Sequence edits at the interface between an antibody Fv and an FtsK gamma domain-containing protein

The starting design was an antibody Fv set against a largely helical surface of an FtsK gamma domain-containing protein from Succinatimonas hippei.

Target sequence: MRSFIMSKVKMGKDDPLFKTAQLFAEKYYQRNREKITPTCLQSNFGIGYPRAKKLYLAILENESKK

Starting design: VH: EVQLQQSGPELVKPGASVKMSCKASGYTFTNYLMNWVKQSHGKSLEWIGRINPGYDLTFYNQKFKGKATLTVDKSSRTAHMELRSLTSADSALYFCVRDPFIGGDIDAYWGQGTTVTVSS VL: DILLTQSPAILSVSPGERVSFSCRASQSVGNRLHWYQQRTNGSPRLVIKYASTLASGIPSRFSGSGSGTDFTLSINSVESEDIADYYCQQPYDEPDTFGGGTKLEIK

The two are predicted to dock like this:
């Protein structure tokens, strides 16, 4: 199902990695006292930079609701 | 010290399959991405795909979907690539490559390569 | 796919000369451009990462510059040990791609 959507930038919070990326961001902050970056997400998961940036922005948006 | 030890050369017939290995040492296997790269006789380099053993994620270059299968064995710290339905176009040198990791060793490391020769 | 075009195909220089390698991307890759060295019968070795950062163990005579679509690798005083093929790589977006390479020769 998901393979034919891969050519376009996904909505970040709808990305199947979103919850896993959110957990990674929380652990990263706890260990380093620095917020993650899109590069952190790219390197950790092996995804392209555009997808990493969308995830990053979605994580920031979700954190602002708390 | 980071080392990637690849399996030996393969001489195979058209239509067969081959499975090669890349044994990693000197780092935490599940913290790094493992890539596979093809180097053809003209020295051109093509990215085949990558696997993330920590999250069990696999990514393929569309050109190699159906041709290559990437797997890992975490207990032996070994990555594998299987090439199926071999043709003479698959004759090449194949590398495993560990990607940089944020917060640790940020350099890429390449295995020594596995030569695949497909002959009739 | 992001095409990387390297030029020239061959650089032939004397020891001590300055050389520059060019890599042009078909679309912007930001600073996500790496340079590799491959000696005869060897595996590629990372020289420059993220356009301009020197990789561990690489001599300071190597440098990288550029962003977006135009990138340069430079050696300010070529030594015989620098004889190799040089490749650029973009890991910006899938599929990762490599340039066609530039061969460095010493006269």
């Amino acid at each position: 199902m998901r393979s034919f959507i891969m050519s376009k930038v996904k909505m970040g919070k709808d990305d199947p990695l979103f919850k896993t990326a959110q957990l990674f961001a929380e652990k990263y902050y706890q260990r380093n006292r620095e917020k993650i970056t899109p590069t952190c997400l790219q390197s950790n998961f092996g995804i392209g930079y555009p997808r990493a940036k969308k995830l990053y922005l979605a994580i920031l948006e979700n954190e602002s609701k708390k | 010290e980071v080392q990637l030890q690849q399996s030996g050369p393969e001489l195979v017939k058209p239509g067969a399959s081959v499975k090669m290995s890349c044994k990693a040492s000197g780092y935490t296997f599940t913290n790094y991405l493992m890539n596979w790269v093809k180097q053809s006789h003209g020295k051109s380099l093509e990215w085949i795909g990558r696997i993330n053993p920590g999250y069990d994620l696999t990514f393929y270059n569309q050109k190699f979907k159906g041709k290559a299968t990437l797997t890992v064995d975490k207990s032996s710290r070994t990555a594998h690539m299987e090439l199926r339905s071999l043709t003479s176009a698959d004759s090449a040198l194949y590398f495993c490559v560990r990607d940089p990791f944020i917060g640790g060793d940020i350099d890429a490391y390449w295995g020594q390569g596995t030569t695949v020769t497909v002959s009739s | 796919d992001i095409l990387l075009t390297q030029s020239p195909a061959i650089l032939s220089v004397s020891p001590g000369e300055r050389v520059s390698f060019s890599c042009r991307a078909s679309q912007s890759v930001g600073n996500r451009l790496h340079w590799y060295q491959q000696r005869t019968n060897g595996s590629p070795r990372l020289v420059i990462k993220y356009a301009s950062t020197l990789a561990s163990g690489i001599p300071s005579r190597f440098s990288g510059s550029g962003s977006g679509t135009d990138f340069t690798l430079s050696i300010n005083s070529v030594e015989s040990e620098d004889i190799a093929d040089y490749y650029c790589q973009q890991p910006y977006d899938e599929p990762d791609t490599f340039g066609g390479g530039t061969k460095l020769e010493i006269k």

Residues are numbered sequentially along each chain, and those of the antibody are marked heavy or light. The Fv straddled the target loop from G46 to G48. Heavy L33, R50 and F59 met the loop itself, while heavy N52, Y55, L57 and I102 covered the helical surface around target L17, T20 and S43 to F45. Light R32, P91, Y92 and D93 faced target T39, Q42, Y49 and P50.

Structures and outcomes were computed rather than measured, each edit being judged by how a structure prediction model scored the interface. Every round began from, and was compared with, the working design, the best found up to that point.

Round 1. Heavy L33I and R50L changed two residues that rested on target G46, the arginine also hydrogen bonding to its backbone. The variant was far inferior by the score and was set aside. It had no reliable pose. Leucine cannot supply the arginine's hydrogen bond, a plausible cause, although the two edits were not separated.

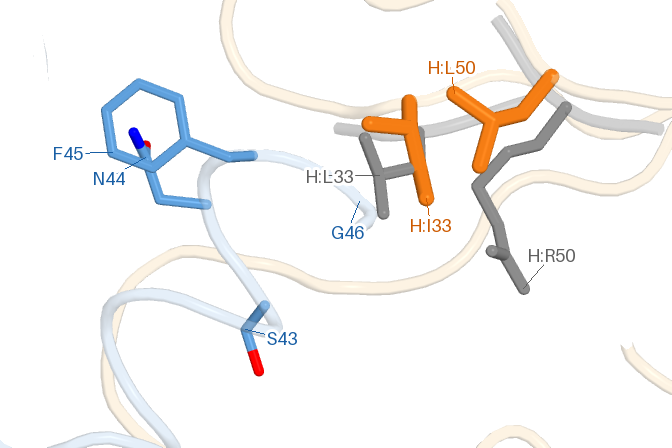
Heavy L33I and R50L near target S43 to G46, with old side chains in gray, new ones in orange and target residues in blue. Here and below, any dashes link polar atoms that lie close in one sampled model; a bond that most other predictions lack is treated as absent in the text.

Round 2. Light G30E put an acidic side chain on a CDR-L1 position that had no consistent contact with the target. The edit was predicted to strengthen binding and entered the working design. The glutamate lay against target Y49 and formed a salt bridge with target K53, while heavy F101 gained contact with target N44. Pairing with a positive charge at the edge of the site probably explained the gain.

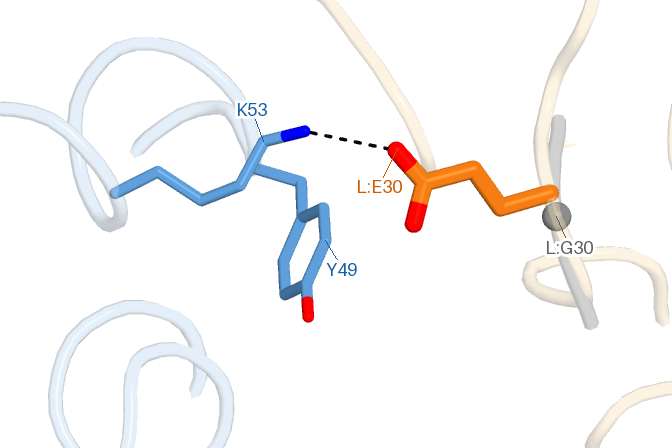
Light G30E beside target Y49 and K53.

Round 3. Heavy Y55V replaced the CDR-H2 tyrosine that lay across target T20, N44 and F45 and hydrogen bonded to N44. Binding was predicted to weaken greatly, and the edit was dropped. The variant could not be placed with confidence. Valine is short and has no polar group, so it presumably could neither span this patch nor replace the hydrogen bond.

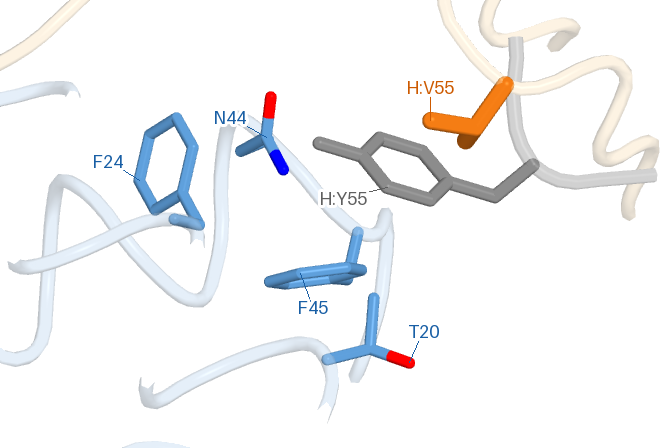
Heavy Y55V among target T20, F24, N44 and F45.

Round 4. Heavy Y55I altered the same tyrosine, and light R32K replaced an arginine that hydrogen bonded to target T39 and Q42 and leaned on target Y49. The pair was predicted to be very harmful and was not kept. No dependable pose emerged. Lysine preserves the charge but lacks arginine's broad, flat hydrogen-bonding group, and this may have compounded the loss of the tyrosine.

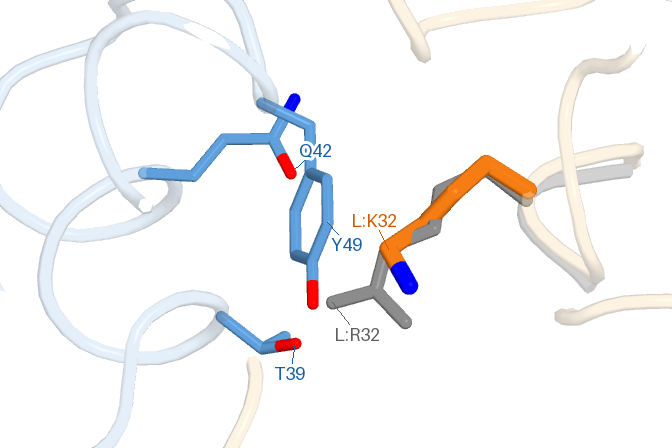
Light R32K with target T39, Q42 and Y49.

Round 5. Heavy Y55F, heavy F101Y and light Y92S were made together. Both heavy residues had touched target N44, while light Y92 had covered target Y49 and P50 and shared a backbone hydrogen bond with the former. By the score the result was far inferior, so the working design stood. Without a trustworthy pose, the cause could have been the hydroxyl removed at heavy 55, the one added at heavy 101, or the ring lost at light 92.

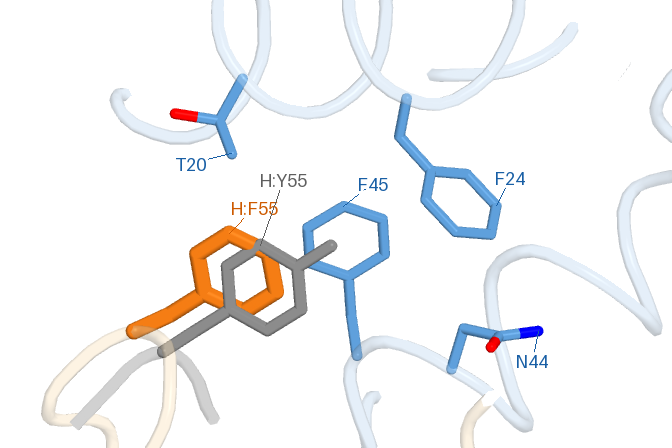
Heavy Y55F with target T20, F24, N44 and F45.

Round 6. Heavy R50T and F59R removed the arginine bonded to the backbone of target G46 and introduced another in place of the phenylalanine lying on target G46 and I47. This was predicted to weaken binding severely and was discarded. The pose became uncertain. Threonine was probably too short to reach the loop backbone, and a charged group may have been a poor partner for the nonpolar target I47.

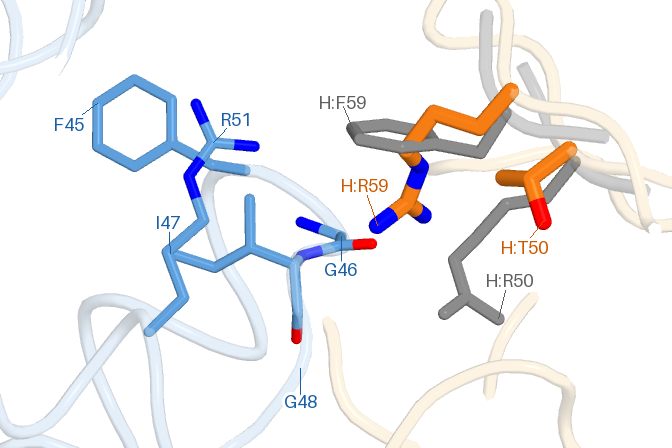
Heavy F59R and R50T near target F45 to G48 and R51, with the variant laid onto the earlier design's pose.

Round 7. Heavy Y55M and light Y92R exchanged the tyrosines on either side of the site, one over target T20, N44 and F45 and the other over target Y49 and P50. The combination, predicted to be strongly harmful, was rejected. It yielded no reliable placement. Flexible side chains may have been poor substitutes for flat rings, though the share of each edit was unknown.

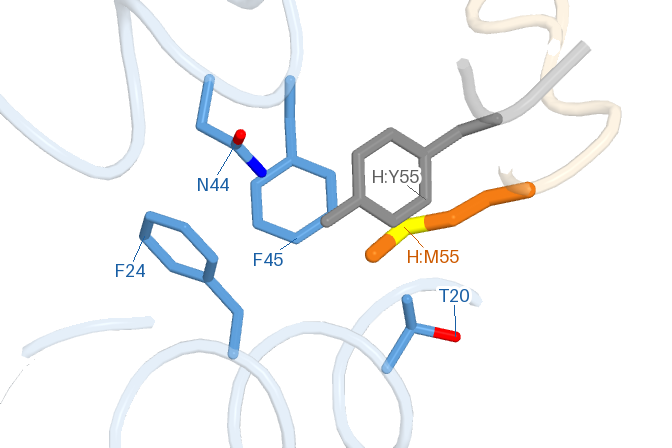
Heavy Y55M near target T20, F24, N44 and F45.

Round 8. Heavy L33I, at the leucine touching target G46, was paired with light P91F, at a proline whose backbone hydrogen bonded to target Q42. The variant was superior by the score, and both edits were carried forward. Heavy I33 now met target F45, light F91 kept the backbone bond and also packed against target Q42, and heavy I102 reached target T39. Fuller packing was the likely benefit, but neither edit could be credited alone. That isoleucine was accommodated here suggested that heavy R50L had been the main liability in round 1.

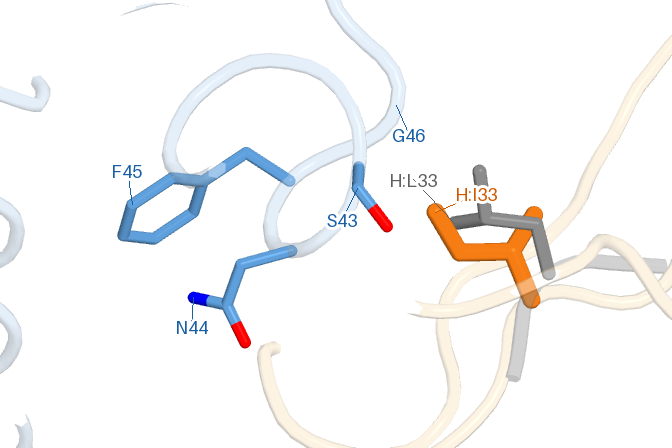
Heavy L33I beside target S43 to G46.

Round 9. Heavy L57N placed a polar amide where leucine had sat against target L17 and F45. A large weakening of binding was predicted, and the leucine stayed. The asparagine made no lasting contact, heavy N52 lost its hydrogen bond to the backbone of target F45, and heavy Y55 no longer packed against target N44. The hydrophobic contact therefore appeared to help seat the neighbouring residues of CDR-H2.

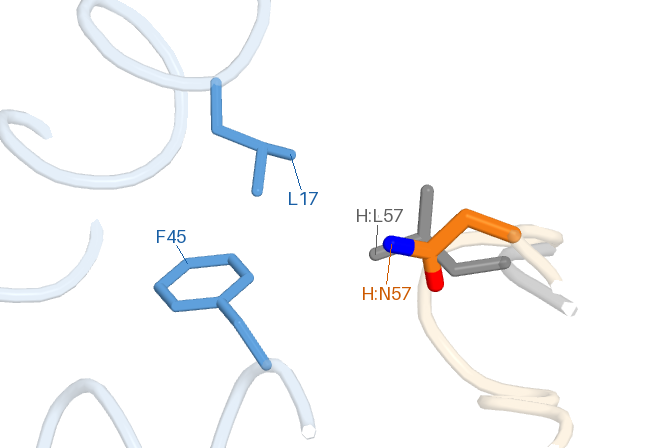
Heavy L57N with target L17 and F45.

Round 10. Heavy G103N changed a CDR-H3 glycine with no regular contact, and light Y92H changed the tyrosine on target Y49 and P50. Far inferior by the score, the variant was not retained. Heavy N103 only grazed target Y28 and C40, and heavy I33 picked up target G46. The histidine kept the backbone bond and packing at target Y49 but lost target P50, and light E30 lost both its packing and its salt bridge. Those light-chain losses offered the likeliest explanation, although either edit could have caused them.

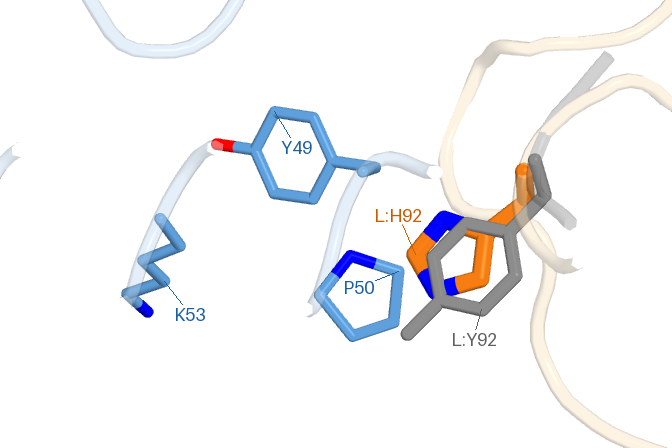
Light Y92H with target Y49, P50 and K53.

Round 11. Heavy P100Y, heavy G104D and light D93Y replaced a proline that brushed target S43, a glycine without steady contact, and an aspartate resting on target P50. Together they were predicted to be harmful, and the working design was unchanged. Heavy Y100 packed against target S43, light Y93 stayed on target P50, and heavy D104 found no partner. Light Y92 gained a hydrogen bond to target K53, but heavy L57 came away from target F45. That loss may have outweighed the additions, though the contacts gave no clear answer.

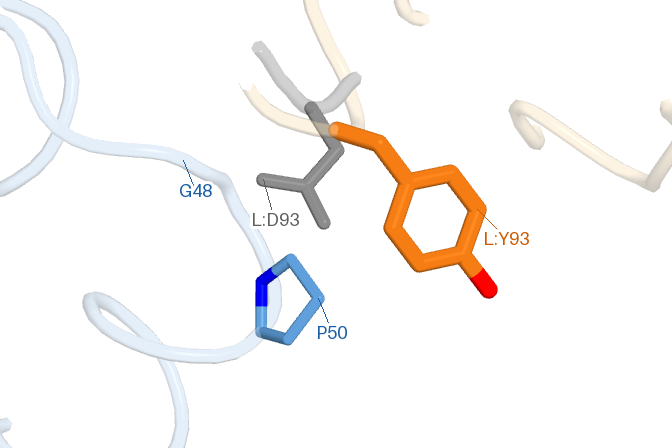
Light D93Y beside target G48 and P50.

Round 12. Heavy Y55I, at the tyrosine over target T20, N44 and F45, was combined with heavy I102R, at an isoleucine that touched target T39, C40 and S43 and bonded to S43 through its backbone. Predicted binding was much weaker, and neither edit was adopted. Heavy I55 retained only target F45, and the arginine merely skimmed target F24, Y28, N32 and C40. Heavy N52, L57 and F59 also lost contacts at target F45 or G46, suggesting a general loosening of CDR-H2.

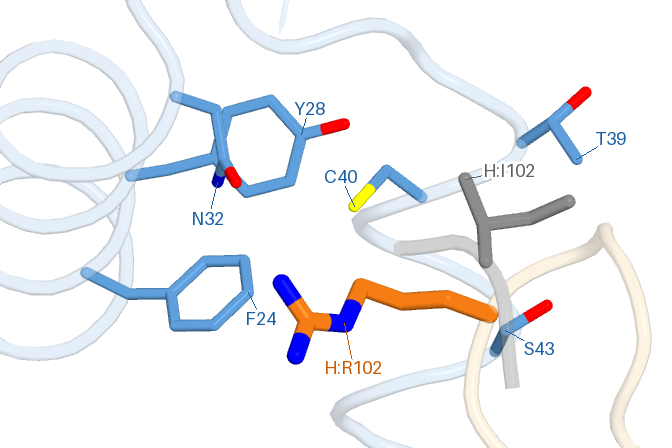
Heavy I102R among target F24, Y28, N32, T39, C40 and S43.

Round 13. Heavy Y55R and L57Y altered the residues that jointly covered target L17, T20, N44 and F45. The score placed this variant far below the working design, which was kept. No convincing pose was obtained. A charge and a bulkier ring may both have fitted poorly around target F45, but their effects could not be distinguished.

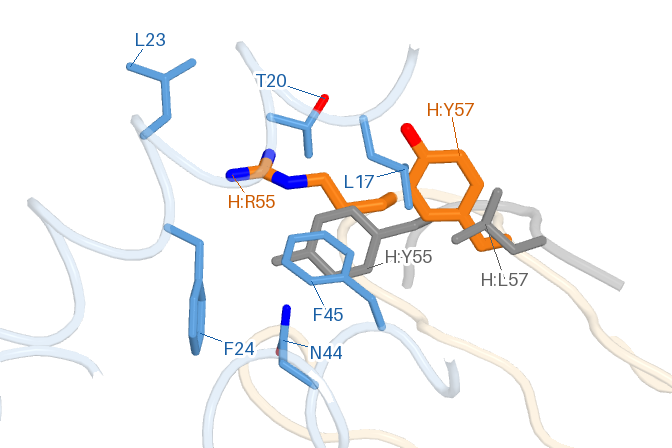
Heavy Y55R and L57Y near target L17, T20, L23, F24, N44 and F45.

Round 14. Heavy L57G removed the side chain that contacted target L17 and F45. The edit was predicted to be very harmful and was abandoned. Glycine held no stable contact, heavy N52 and Y55 lost hydrogen bonds to target F45 and N44 respectively, and heavy F59 left target G46. Taken with round 9, this implied that the position needed nonpolar bulk to support the surrounding interface.

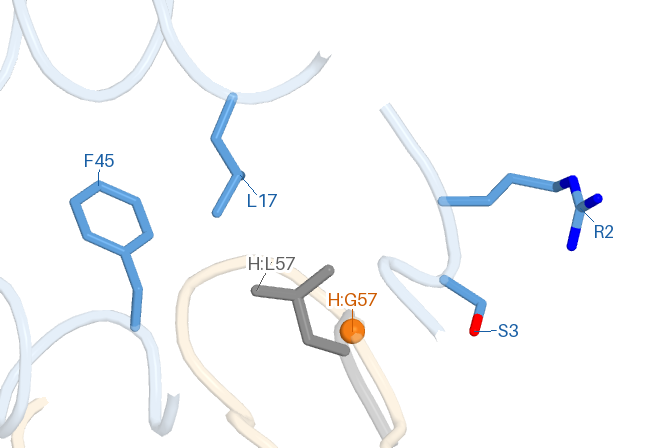
Heavy L57G with target R2, S3, L17 and F45.

Round 15. Heavy F101G, I102P and G104D remodelled CDR-H3, where the phenylalanine had touched target N44, the isoleucine had engaged target T39, C40 and S43, and the glycine had no steady partner. The set was predicted to strengthen binding and became part of the working design. Heavy P102 rested on target T39, while heavy G101 and D104 made no persistent contact. Direct contacts thus diminished and did not explain the gain. Glycine and proline strongly affect backbone freedom, so a more suitable loop shape was one possibility.

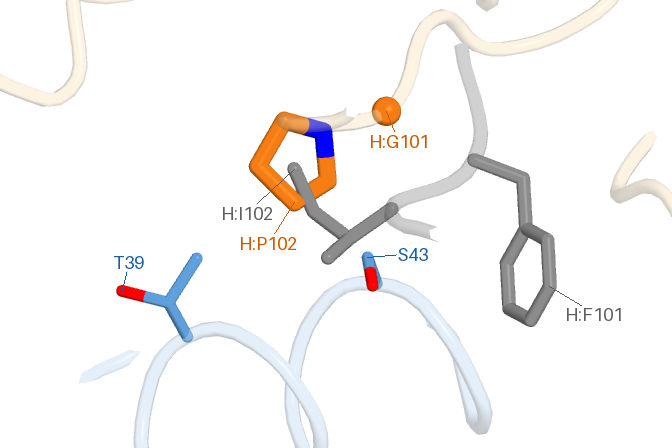
Heavy I102P and F101G near target T39 and S43, with the old binder laid onto the new pose.

Round 16. Light D93S shortened and neutralised the residue lying against target P50. The edit was predicted to be harmless but offered no clear advantage, and the aspartate remained. Serine only brushed the proline, which suggested that close packing here contributed little.

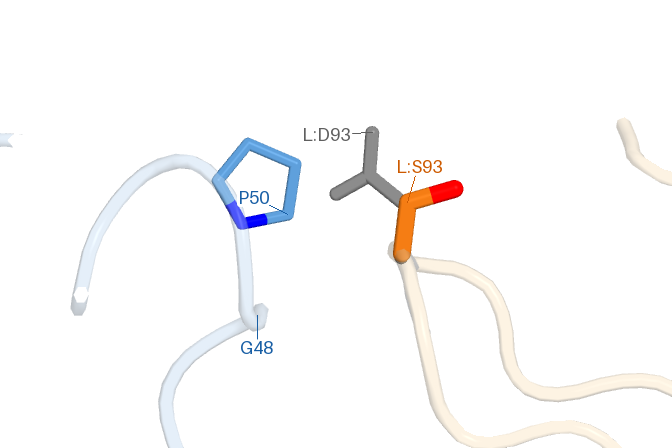
Light D93S beside target G48 and P50.

The best design overall was that of round 15, carrying heavy L33I, F101G, I102P and G104D with light G30E and P91F. It was far superior to the start by the score, and its interface was predicted with confidence.

Final design: VH: EVQLQQSGPELVKPGASVKMSCKASGYTFTNYIMNWVKQSHGKSLEWIGRINPGYDLTFYNQKFKGKATLTVDKSSRTAHMELRSLTSADSALYFCVRDPGPGDDIDAYWGQGTTVTVSS VL: DILLTQSPAILSVSPGERVSFSCRASQSVENRLHWYQQRTNGSPRLVIKYASTLASGIPSRFSGSGSGTDFTLSINSVESEDIADYYCQQFYDEPDTFGGGTKLEIK

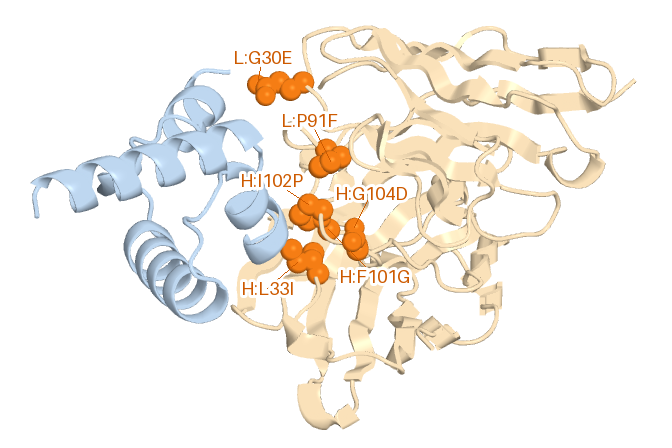
The whole final complex, with the target in pale blue, the binder in pale orange and side chains that differ from the start as orange spheres.

Overall, the predictions favored a binder that held both sides of the target loop. The clearest evidence, from single edits, supported tyrosine at heavy 55 to span target T20, N44 and F45, a nonpolar leucine at heavy 57 against target L17 and F45, and glutamate at light 30 within reach of target K53. Combined edits gave less direct support to hydrogen-bonding arginines at heavy 50 and light 32, phenylalanine at heavy 59 over target G46 and I47, and tyrosine at light 92 over target Y49 and P50. Heavy I33 and light F91 were favored as a pair, and heavy G101, P102 and D104 as a group, while light 93 accepted either aspartate or serine. The predictions argued against replacing heavy Y55, making heavy 57 polar or very small, and adding contacts elsewhere at the expense of those around target F45.